Side-chain swaps in an antibody against a bacterial nucleotidyltransferase domain

The starting design, an antibody Fv, meets a bacterial nucleotidyltransferase domain-containing protein with loops from both chains.

Target: MNELVGLSKVEEYLREQPDLRLAIIYGSMAAGRARPDSDLDVAVAGREPLLVERKMALISGLAELTGRTIDLVDLSTVGEPLLGQIIAGGRRVLGADRDHAELLRRHLFDQADFLPLRQRILRERREAWLQR

Starting design: VH: QVQLVQSGAEVKKPGASVKVSCRASGYTSKSLNVSWVRQAPGQGLEWMGWIDNFFEKTDYSQKLQGRVTMTTDTSTNTVYMELRTLQSDDTAVYYCARKQVDHGSSGGSKARLVWGQGTTVTVSS VL: DVVMTQSPLSLPVTLGQPASISCRSSQSLLDSNGKNYLNWFQQGPGQSPRRLIYKASNRDSGVPDRFSGSGSGTDFTLKISRVEAEDVGVYYCMQSLESPRTFGGGTKVEIK

In silico complex, binder last:
């Protein structure tokens, strides 16, 4: 089985959307565990938060392309814990390293506010980010 | 509007093969993501397998593994299910099913499962 | 294979009254992202199956709101808030987490 063929078509579709700066596929598809009833989970960002009409157009296009239910998330407005799940398990299919690093920076600051007992993990990620 | 139309009834002898077609119409998606289920006379439902041509993935019931092959023809929006080495206990009605995804005006996707009309396959000597 | 056990096997009902069907799986149907892969189907006499509920509690498009699904893990319930004449038939649960997908044995709903 070659799930990369279908994912490359999704990636191409997303690249054709001139208003998107970052796109990440997450969930079971990114993990290689797709089922017949698995959603396609996609997180996207533009310059501004996406209008409802634009989200619906993206959902419709992805659904027509893939034949699957689409769960679309706007990265500019997404909060925890979903943001952490997207970063940890997601596959970036569109976007520059800078845009992705800004997303990671937001996640690290949110974690620092709430989870002192997880500080070793956050410190390790923060130190790695700062060494780049 | 959206529908699945299956090929007609088949009568086969043990050892033969049957190839049932399932043609999708009214859909805008070119993706063919189709499940197959069968039902022997007076019995419950039995899952046979699934094919998704977009992600190039198949999954067949182990009971049928080695005897079943599913293929697609995107030019005709048709899925085929072939069952080989037929035995009398393969006598059943065979159904195909495909998800239709509808979009709500407020950004939610709604789904429904569309079914073919069924194809009766009778295996008798 | 995941074994699906339905109860009751036969359910005589009175029009306008509620009905409830139970389904238990031999292992949890909850996946790592918090979704329960349990489906409910209904099949009228001589008809193709019809899906009512997917992922435990989501109604298929076009399914009346008198049908609802609930439960998590290994125990699931389909409820009909007010039974109508068209609800007769056999109801099946099916798990779709593991291959092969497996159905319960069915619950025959009939008007008494």

Every structure and outcome here is computed; nothing is measured in an assay. Numbering runs sequentially along each chain, and residues with no chain label belong to the target.

Heavy-chain Phe54 and Phe55 lie against a patch around Gly6 and Thr66, while heavy-chain Asp52 pairs with Arg68. The light chain forms salt bridges with Arg35 and Asp39. Each step modifies the working design, the best so far, and is compared with it.

1. What follows from swapping heavy-chain phenylalanine 54 to leucine and light-chain aspartate 31 to glutamate? The ring touches Gly6, Lys9, Val10, Leu65 and Thr66; the aspartate pairs with Arg35. Prediction: the variant binds worse. Glutamate keeps the salt bridge, but leucine reaches only Lys9 and Thr66, so reduced coverage is the likelier cause.

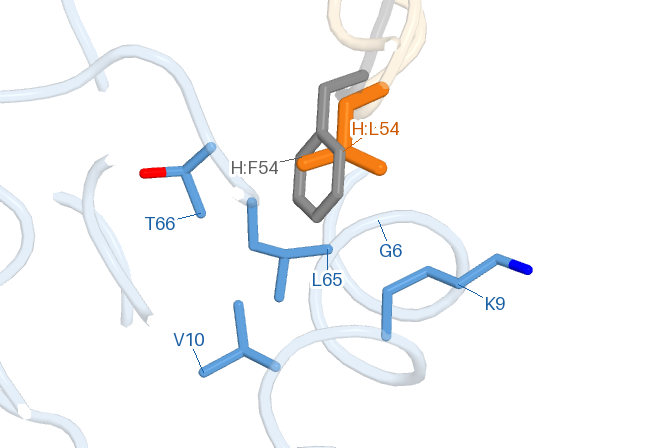
Heavy-chain phenylalanine 54 (gray) to leucine (orange), with target Gly6, Lys9, Val10, Leu65 and Thr66 (blue). Dashes in these pictures mark polar contacts in a single prediction; the text follows the consensus of the predictions, so the two can differ.

2. How does swapping heavy-chain alanine 111 to lysine fare? The alanine grazes Thr69. Prediction: binding is far worse. The model cannot place the antibody reliably, perhaps because a long, charged side chain does not fit here.

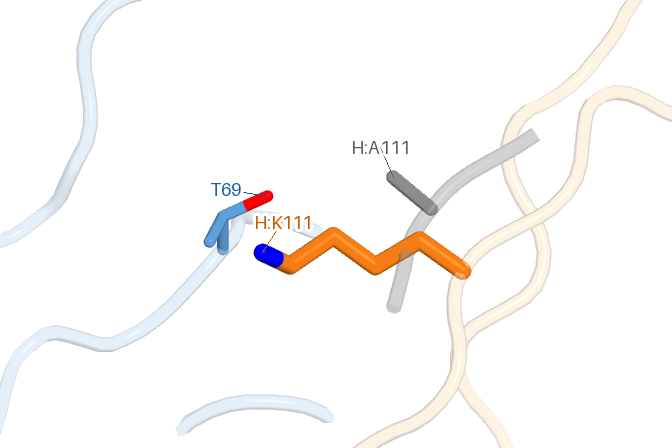
Heavy-chain alanine 111 to lysine, beside target Thr69.

3. What about heavy-chain serine 31 to histidine and phenylalanine 54 to alanine, plus light-chain lysine 55 to tryptophan? Serine hydrogen-bonds to the Thr66 backbone, phenylalanine covers its patch, and lysine pairs with Asp39. Prediction: this combination binds far worse. No dependable arrangement emerges. Losing both ring and charge could explain it, though no swap is isolated.

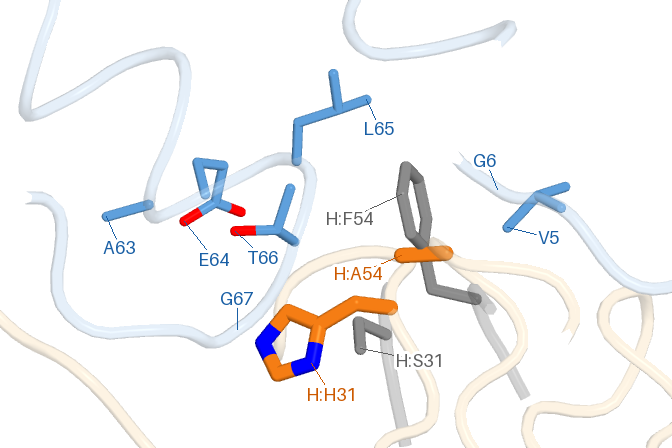
Heavy-chain phenylalanine 54 to alanine and serine 31 to histidine, with target Val5, Gly6 and Ala63 through Gly67.

4. Suppose we swap heavy-chain phenylalanine 55 to histidine and light-chain leucine 97 to glutamate? The ring meets Gly6, Leu7, Met29, Thr66 and Arg68; leucine brushes Arg35. Prediction: far worse binding, with an uncertain pose. Polar histidine may suit this partly hydrophobic site poorly, but the glutamate could also contribute.

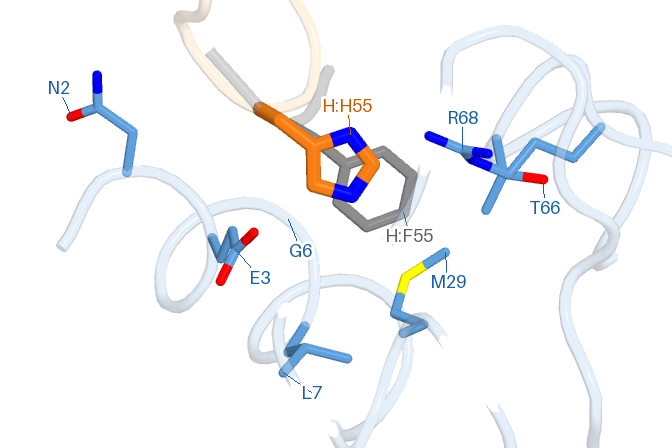
Heavy-chain phenylalanine 55 to histidine, near target Gly6, Leu7, Met29, Thr66 and Arg68.

5. What comes of heavy-chain threonine 28 to valine and serine 106 to lysine? Threonine skims Glu64; serine has no lasting target contact. Prediction: the pair binds worse. Valine makes no consistent contact, lysine grazes Met56, and heavy-chain Tyr27 gains a hydrogen bond to Glu64. These changes do not explain the decline.

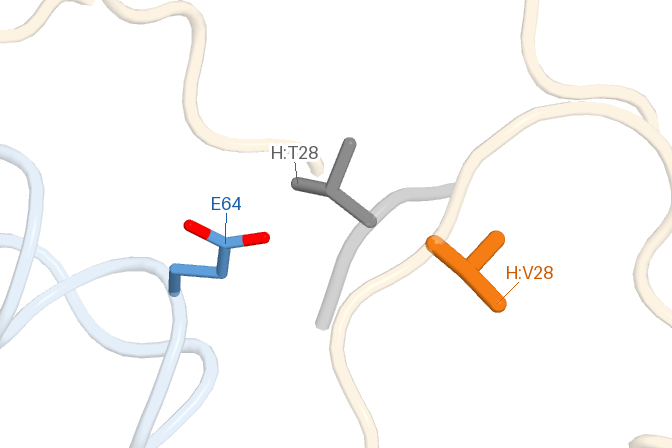
Heavy-chain threonine 28 to valine, beside target Glu64.

6. And heavy-chain lysine 57 to glutamine? Lysine pairs with Glu3 and hydrogen-bonds to the Ala34 backbone. Prediction: it binds better and becomes the working design. Both interactions go, but glutamine and heavy-chain Phe55 now meet Leu4, and heavy-chain Asn33 hydrogen-bonds to the Pro36 backbone. A neutral side chain may let the loop settle more comfortably.

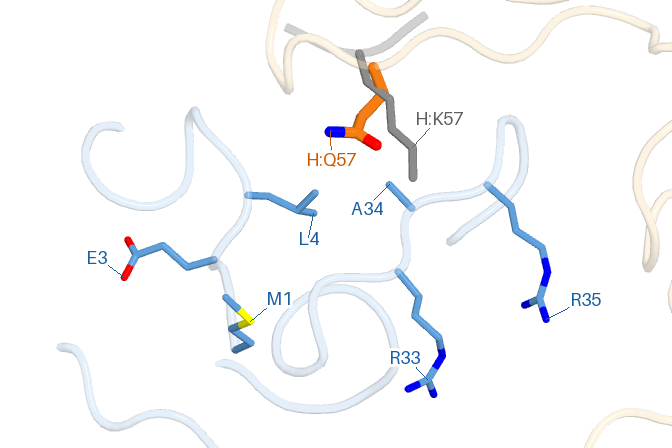
Heavy-chain lysine 57 to glutamine, near target Glu3, Leu4 and Ala34.

7. Where do heavy-chain phenylalanine 54 to threonine and histidine 103 to lysine lead? Phenylalanine still spans its patch; histidine rests against Ser60 and Glu64. Prediction: to worse binding. Threonine touches Thr66 and hydrogen-bonds to the Leu65 backbone, while lysine only brushes Ser60. The new bond probably cannot repay the packing lost with both rings.

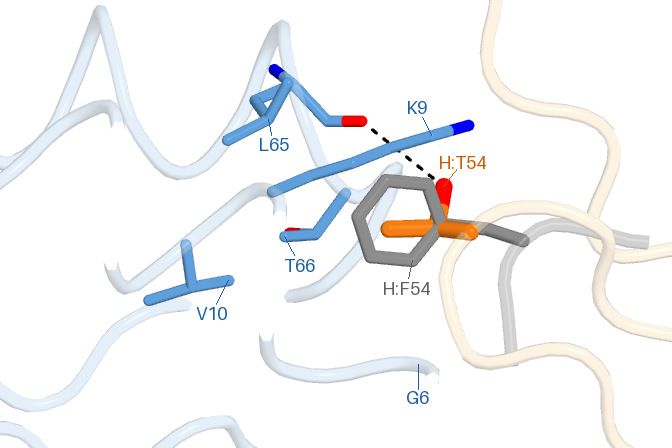
Heavy-chain phenylalanine 54 to threonine, with target Gly6, Lys9, Val10, Leu65 and Thr66.

8. What if we swap heavy-chain asparagine 33 to arginine and tryptophan 50 to tyrosine? Asparagine bonds to the Pro36 backbone; tryptophan lies along Ala34, Arg35 and Pro36. Prediction: the variant binds far worse. Its placement is unreliable. Arginine may crowd this loop, or tyrosine may cover too little of it.

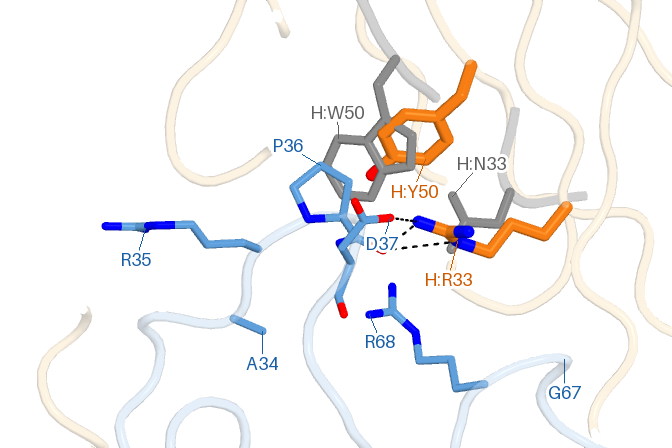
Heavy-chain asparagine 33 to arginine and tryptophan 50 to tyrosine, with target Ala34 through Asp37, Gly67 and Arg68.

9. How about heavy-chain lysine 99 to glutamine with light-chain tyrosine 37 to serine? Lysine hydrogen-bonds to Thr69; tyrosine leans against Asp37. Prediction: binding is better, and both swaps join the working design. Glutamine only skims Gly67, Arg68 and Thr69, and serine skims Arg35 and Asp37. Contacts alone do not explain the gain, though removing positive charge near Arg68 might help.

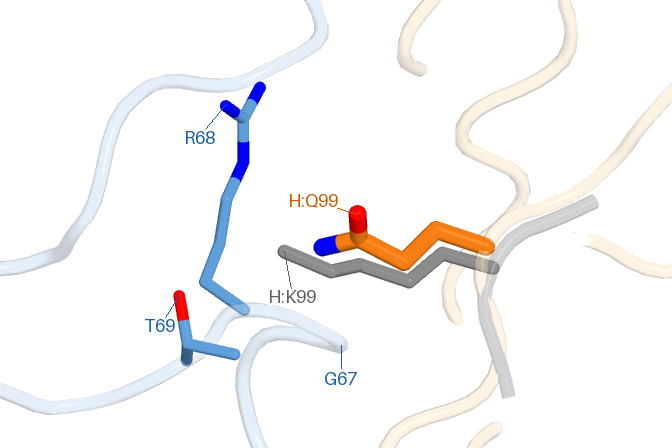
Heavy-chain lysine 99 to glutamine, with target Gly67, Arg68 and Thr69.

10. What happens with heavy-chain serine 29 to lysine, asparagine 33 to glutamine and tryptophan 50 to histidine? Serine bonds to the Glu64 backbone, asparagine to that of Pro36, and tryptophan covers Ala34 through Pro36. Prediction: the trio binds worse. Lysine grazes Glu64, glutamine meets Gly67, and histidine retains only Pro36. Lost backbone bonds and coverage plausibly outweigh hydrogen bonds gained elsewhere.

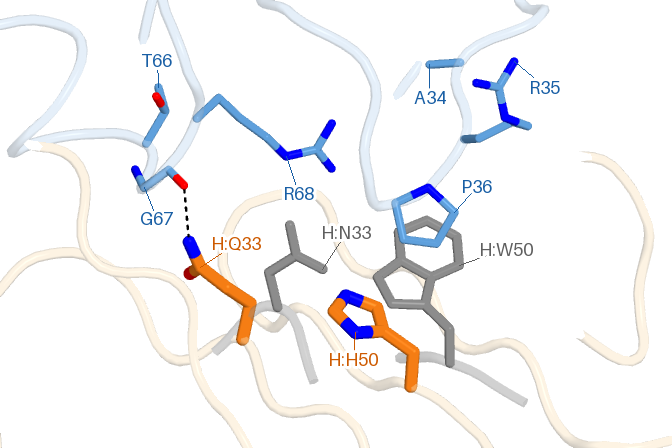
Heavy-chain tryptophan 50 to histidine and asparagine 33 to glutamine, with target Ala34 through Pro36 and Thr66 through Arg68.

11. What of heavy-chain histidine 103 to valine and serine 109 to threonine, with light-chain serine 37 to glutamate? Histidine touches Ser60; the heavy-chain serine brushes Ile59, Thr69 and Ile70, the light-chain one Arg35 and Asp37. Prediction: binding is about the same, so the working design stands. Valine adds Ile59, threonine bonds to the Ile70 backbone, and glutamate pairs with Arg35. However, glutamate sits near negative Asp37 and light-chain Lys55 loses Asp39, so gains and losses may cancel.

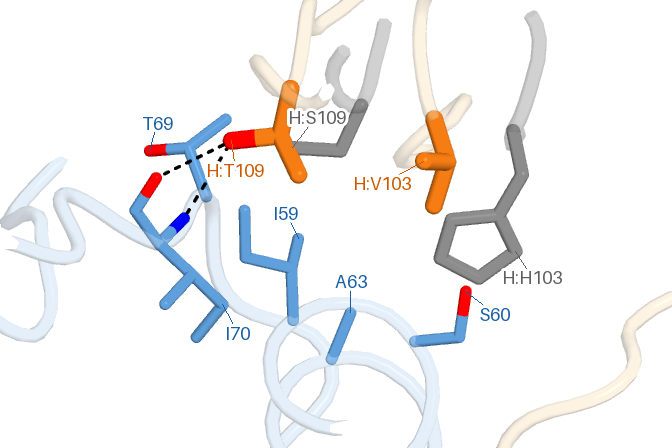
Heavy-chain histidine 103 to valine and serine 109 to threonine, with target Ile59, Ser60, Ala63, Thr69 and Ile70.

12. How do heavy-chain phenylalanine 54 to leucine and phenylalanine 55 to isoleucine compare? The first ring spans its usual patch; the second meets Leu4, Met29, Thr66 and Arg68. Prediction: they bind worse. Leucine loses Gly6 and Val10; isoleucine keeps only Met29, adding a backbone-to-backbone bond with Gly6. Hydrophobicity without a ring's breadth seems insufficient.

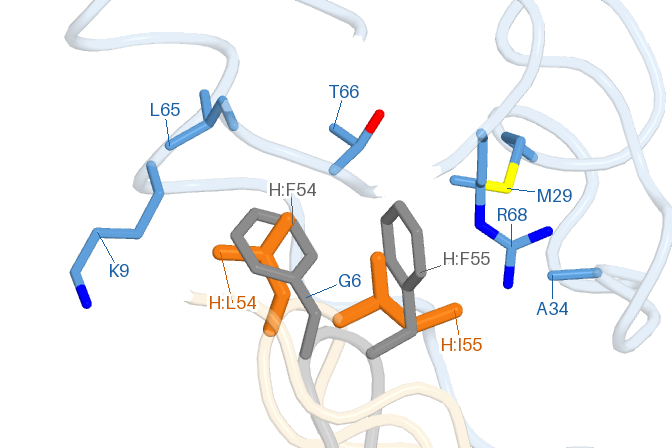
Heavy-chain phenylalanine 55 to isoleucine and phenylalanine 54 to leucine, near target Gly6, Lys9, Met29, Leu65, Thr66 and Arg68.

13. Suppose we swap heavy-chain serine 35 to proline and light-chain serine 96 to threonine? The former grazes Pro36; the latter hydrogen-bonds to Asp37. Prediction: worse binding. Proline makes no lasting contact, threonine loses the bond, and heavy-chain Trp50 shifts from Ala34 and Arg35 toward Asp37. Either the added methyl or proline's constrained backbone could disturb the fit.

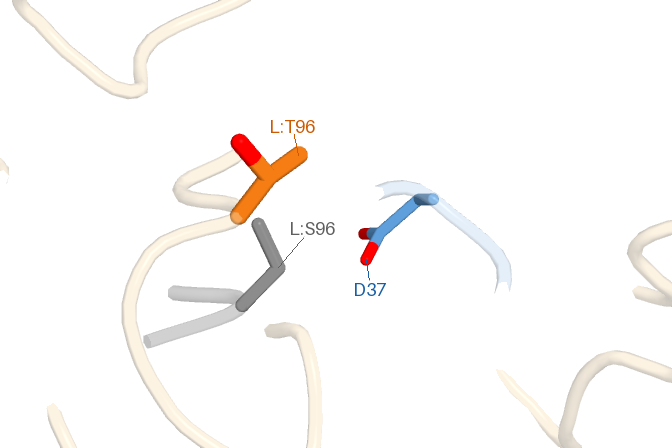
Light-chain serine 96 to threonine, beside target Asp37.

14. What does heavy-chain serine 29 to phenylalanine do alone? Serine nestles against Glu64, bonding to its backbone. Prediction: the variant binds worse. The ring finds no stable contact, and heavy-chain Asn33 loses its Pro36 bond. As with lysine earlier, a larger side chain apparently cannot replace the close hydroxyl.

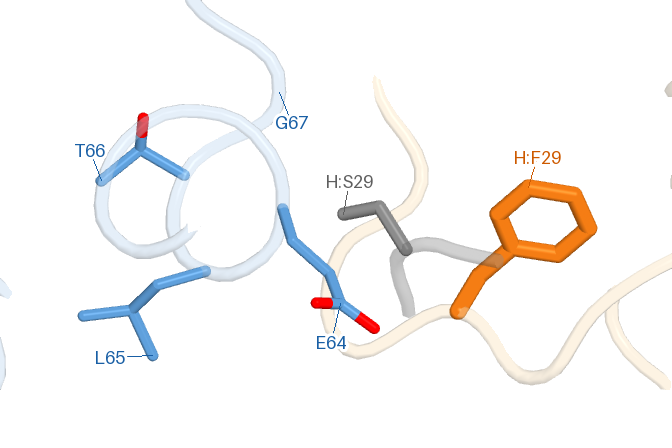
Heavy-chain serine 29 to phenylalanine, with target Glu64 through Gly67.

15. What results from heavy-chain serine 31 to asparagine and glutamine 100 to leucine, plus light-chain arginine 101 to tyrosine? Serine now bonds to the Gly67 backbone, glutamine has no regular target contact, and arginine touches Pro36 near positive Arg35. Prediction: better binding, and all three enter the working design. Asparagine bonds to the Glu64 backbone and touches Thr66, leucine stays clear, and tyrosine keeps Pro36. Light-chain Lys35 gains a salt bridge with Asp71. Relieved repulsion may help, though the swaps are not separated.

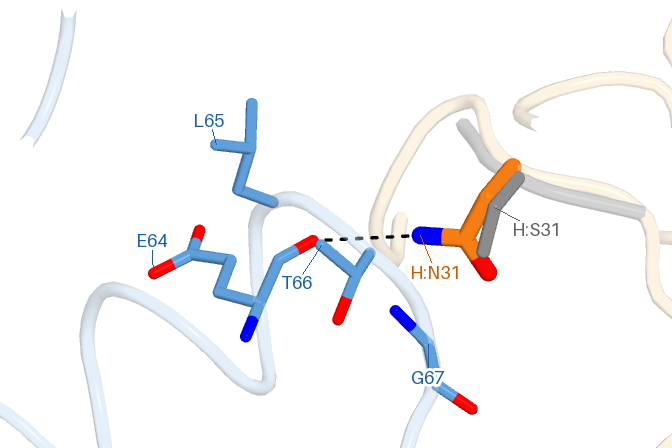
Heavy-chain serine 31 to asparagine, with target Glu64 through Gly67.

16. And heavy-chain aspartate 52 to isoleucine, with light-chain serine 37 to glycine and tyrosine 101 to aspartate? Aspartate pairs with Arg68, serine brushes Arg35 and Asp37, and tyrosine rests on Pro36. Prediction: this set binds far worse. The model settles on no trustworthy complex. Depriving Arg68 of its partner is one plausible cause among the three swaps.

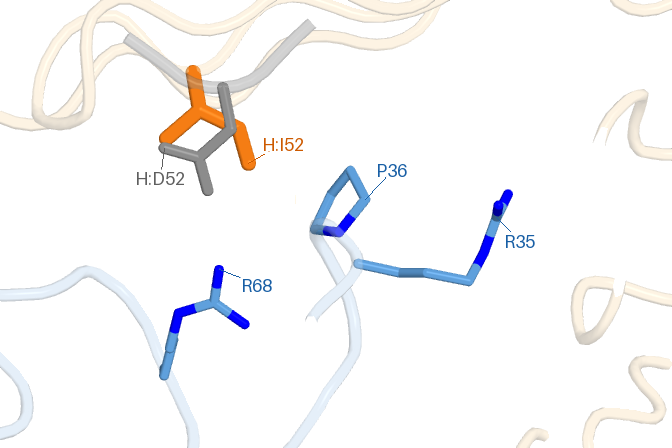
Heavy-chain aspartate 52 to isoleucine, with target Arg35, Pro36 and Arg68.

The best design comes from step 15 and is predicted to bind far better than the start, with a confidently modelled interface. It carries heavy-chain Asn31, Gln57, Gln99 and Leu100, and light-chain Ser37 and Tyr101.

Final design: VH: QVQLVQSGAEVKKPGASVKVSCRASGYTSKNLNVSWVRQAPGQGLEWMGWIDNFFEQTDYSQKLQGRVTMTTDTSTNTVYMELRTLQSDDTAVYYCARQLVDHGSSGGSKARLVWGQGTTVTVSS VL: DVVMTQSPLSLPVTLGQPASISCRSSQSLLDSNGKNSLNWFQQGPGQSPRRLIYKASNRDSGVPDRFSGSGSGTDFTLKISRVEAEDVGVYYCMQSLESPYTFGGGTKVEIK

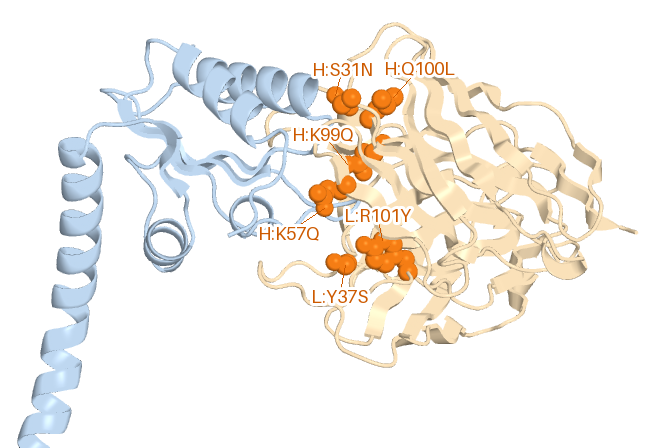
The final complex, target pale blue and antibody pale orange, with side chains that differ from the start as orange spheres.

What does this target want? The predictions favor broad aromatic side chains at heavy-chain 54 and 55, around Thr66, and tryptophan at heavy-chain 50, along Ala34 through Pro36. They favor compact hydrogen-bonding residues at heavy-chain 29, 31 and 33 and light-chain 96. The best design also keeps its charge partners: heavy-chain Asp52 for Arg68, light-chain Asp31 for Arg35, and light-chain Lys35 and Lys55 for Asp39.

Neutral residues are favored over positive ones at heavy-chain 57 and, less certainly, heavy-chain 99 and light-chain 101. The predictions discourage shrinking the heavy-chain aromatic residues, adding bulk at heavy-chain 29 and placing lysine at heavy-chain 111. Most swaps come in groups, so the evidence is most direct for heavy-chain 29, 57 and 111.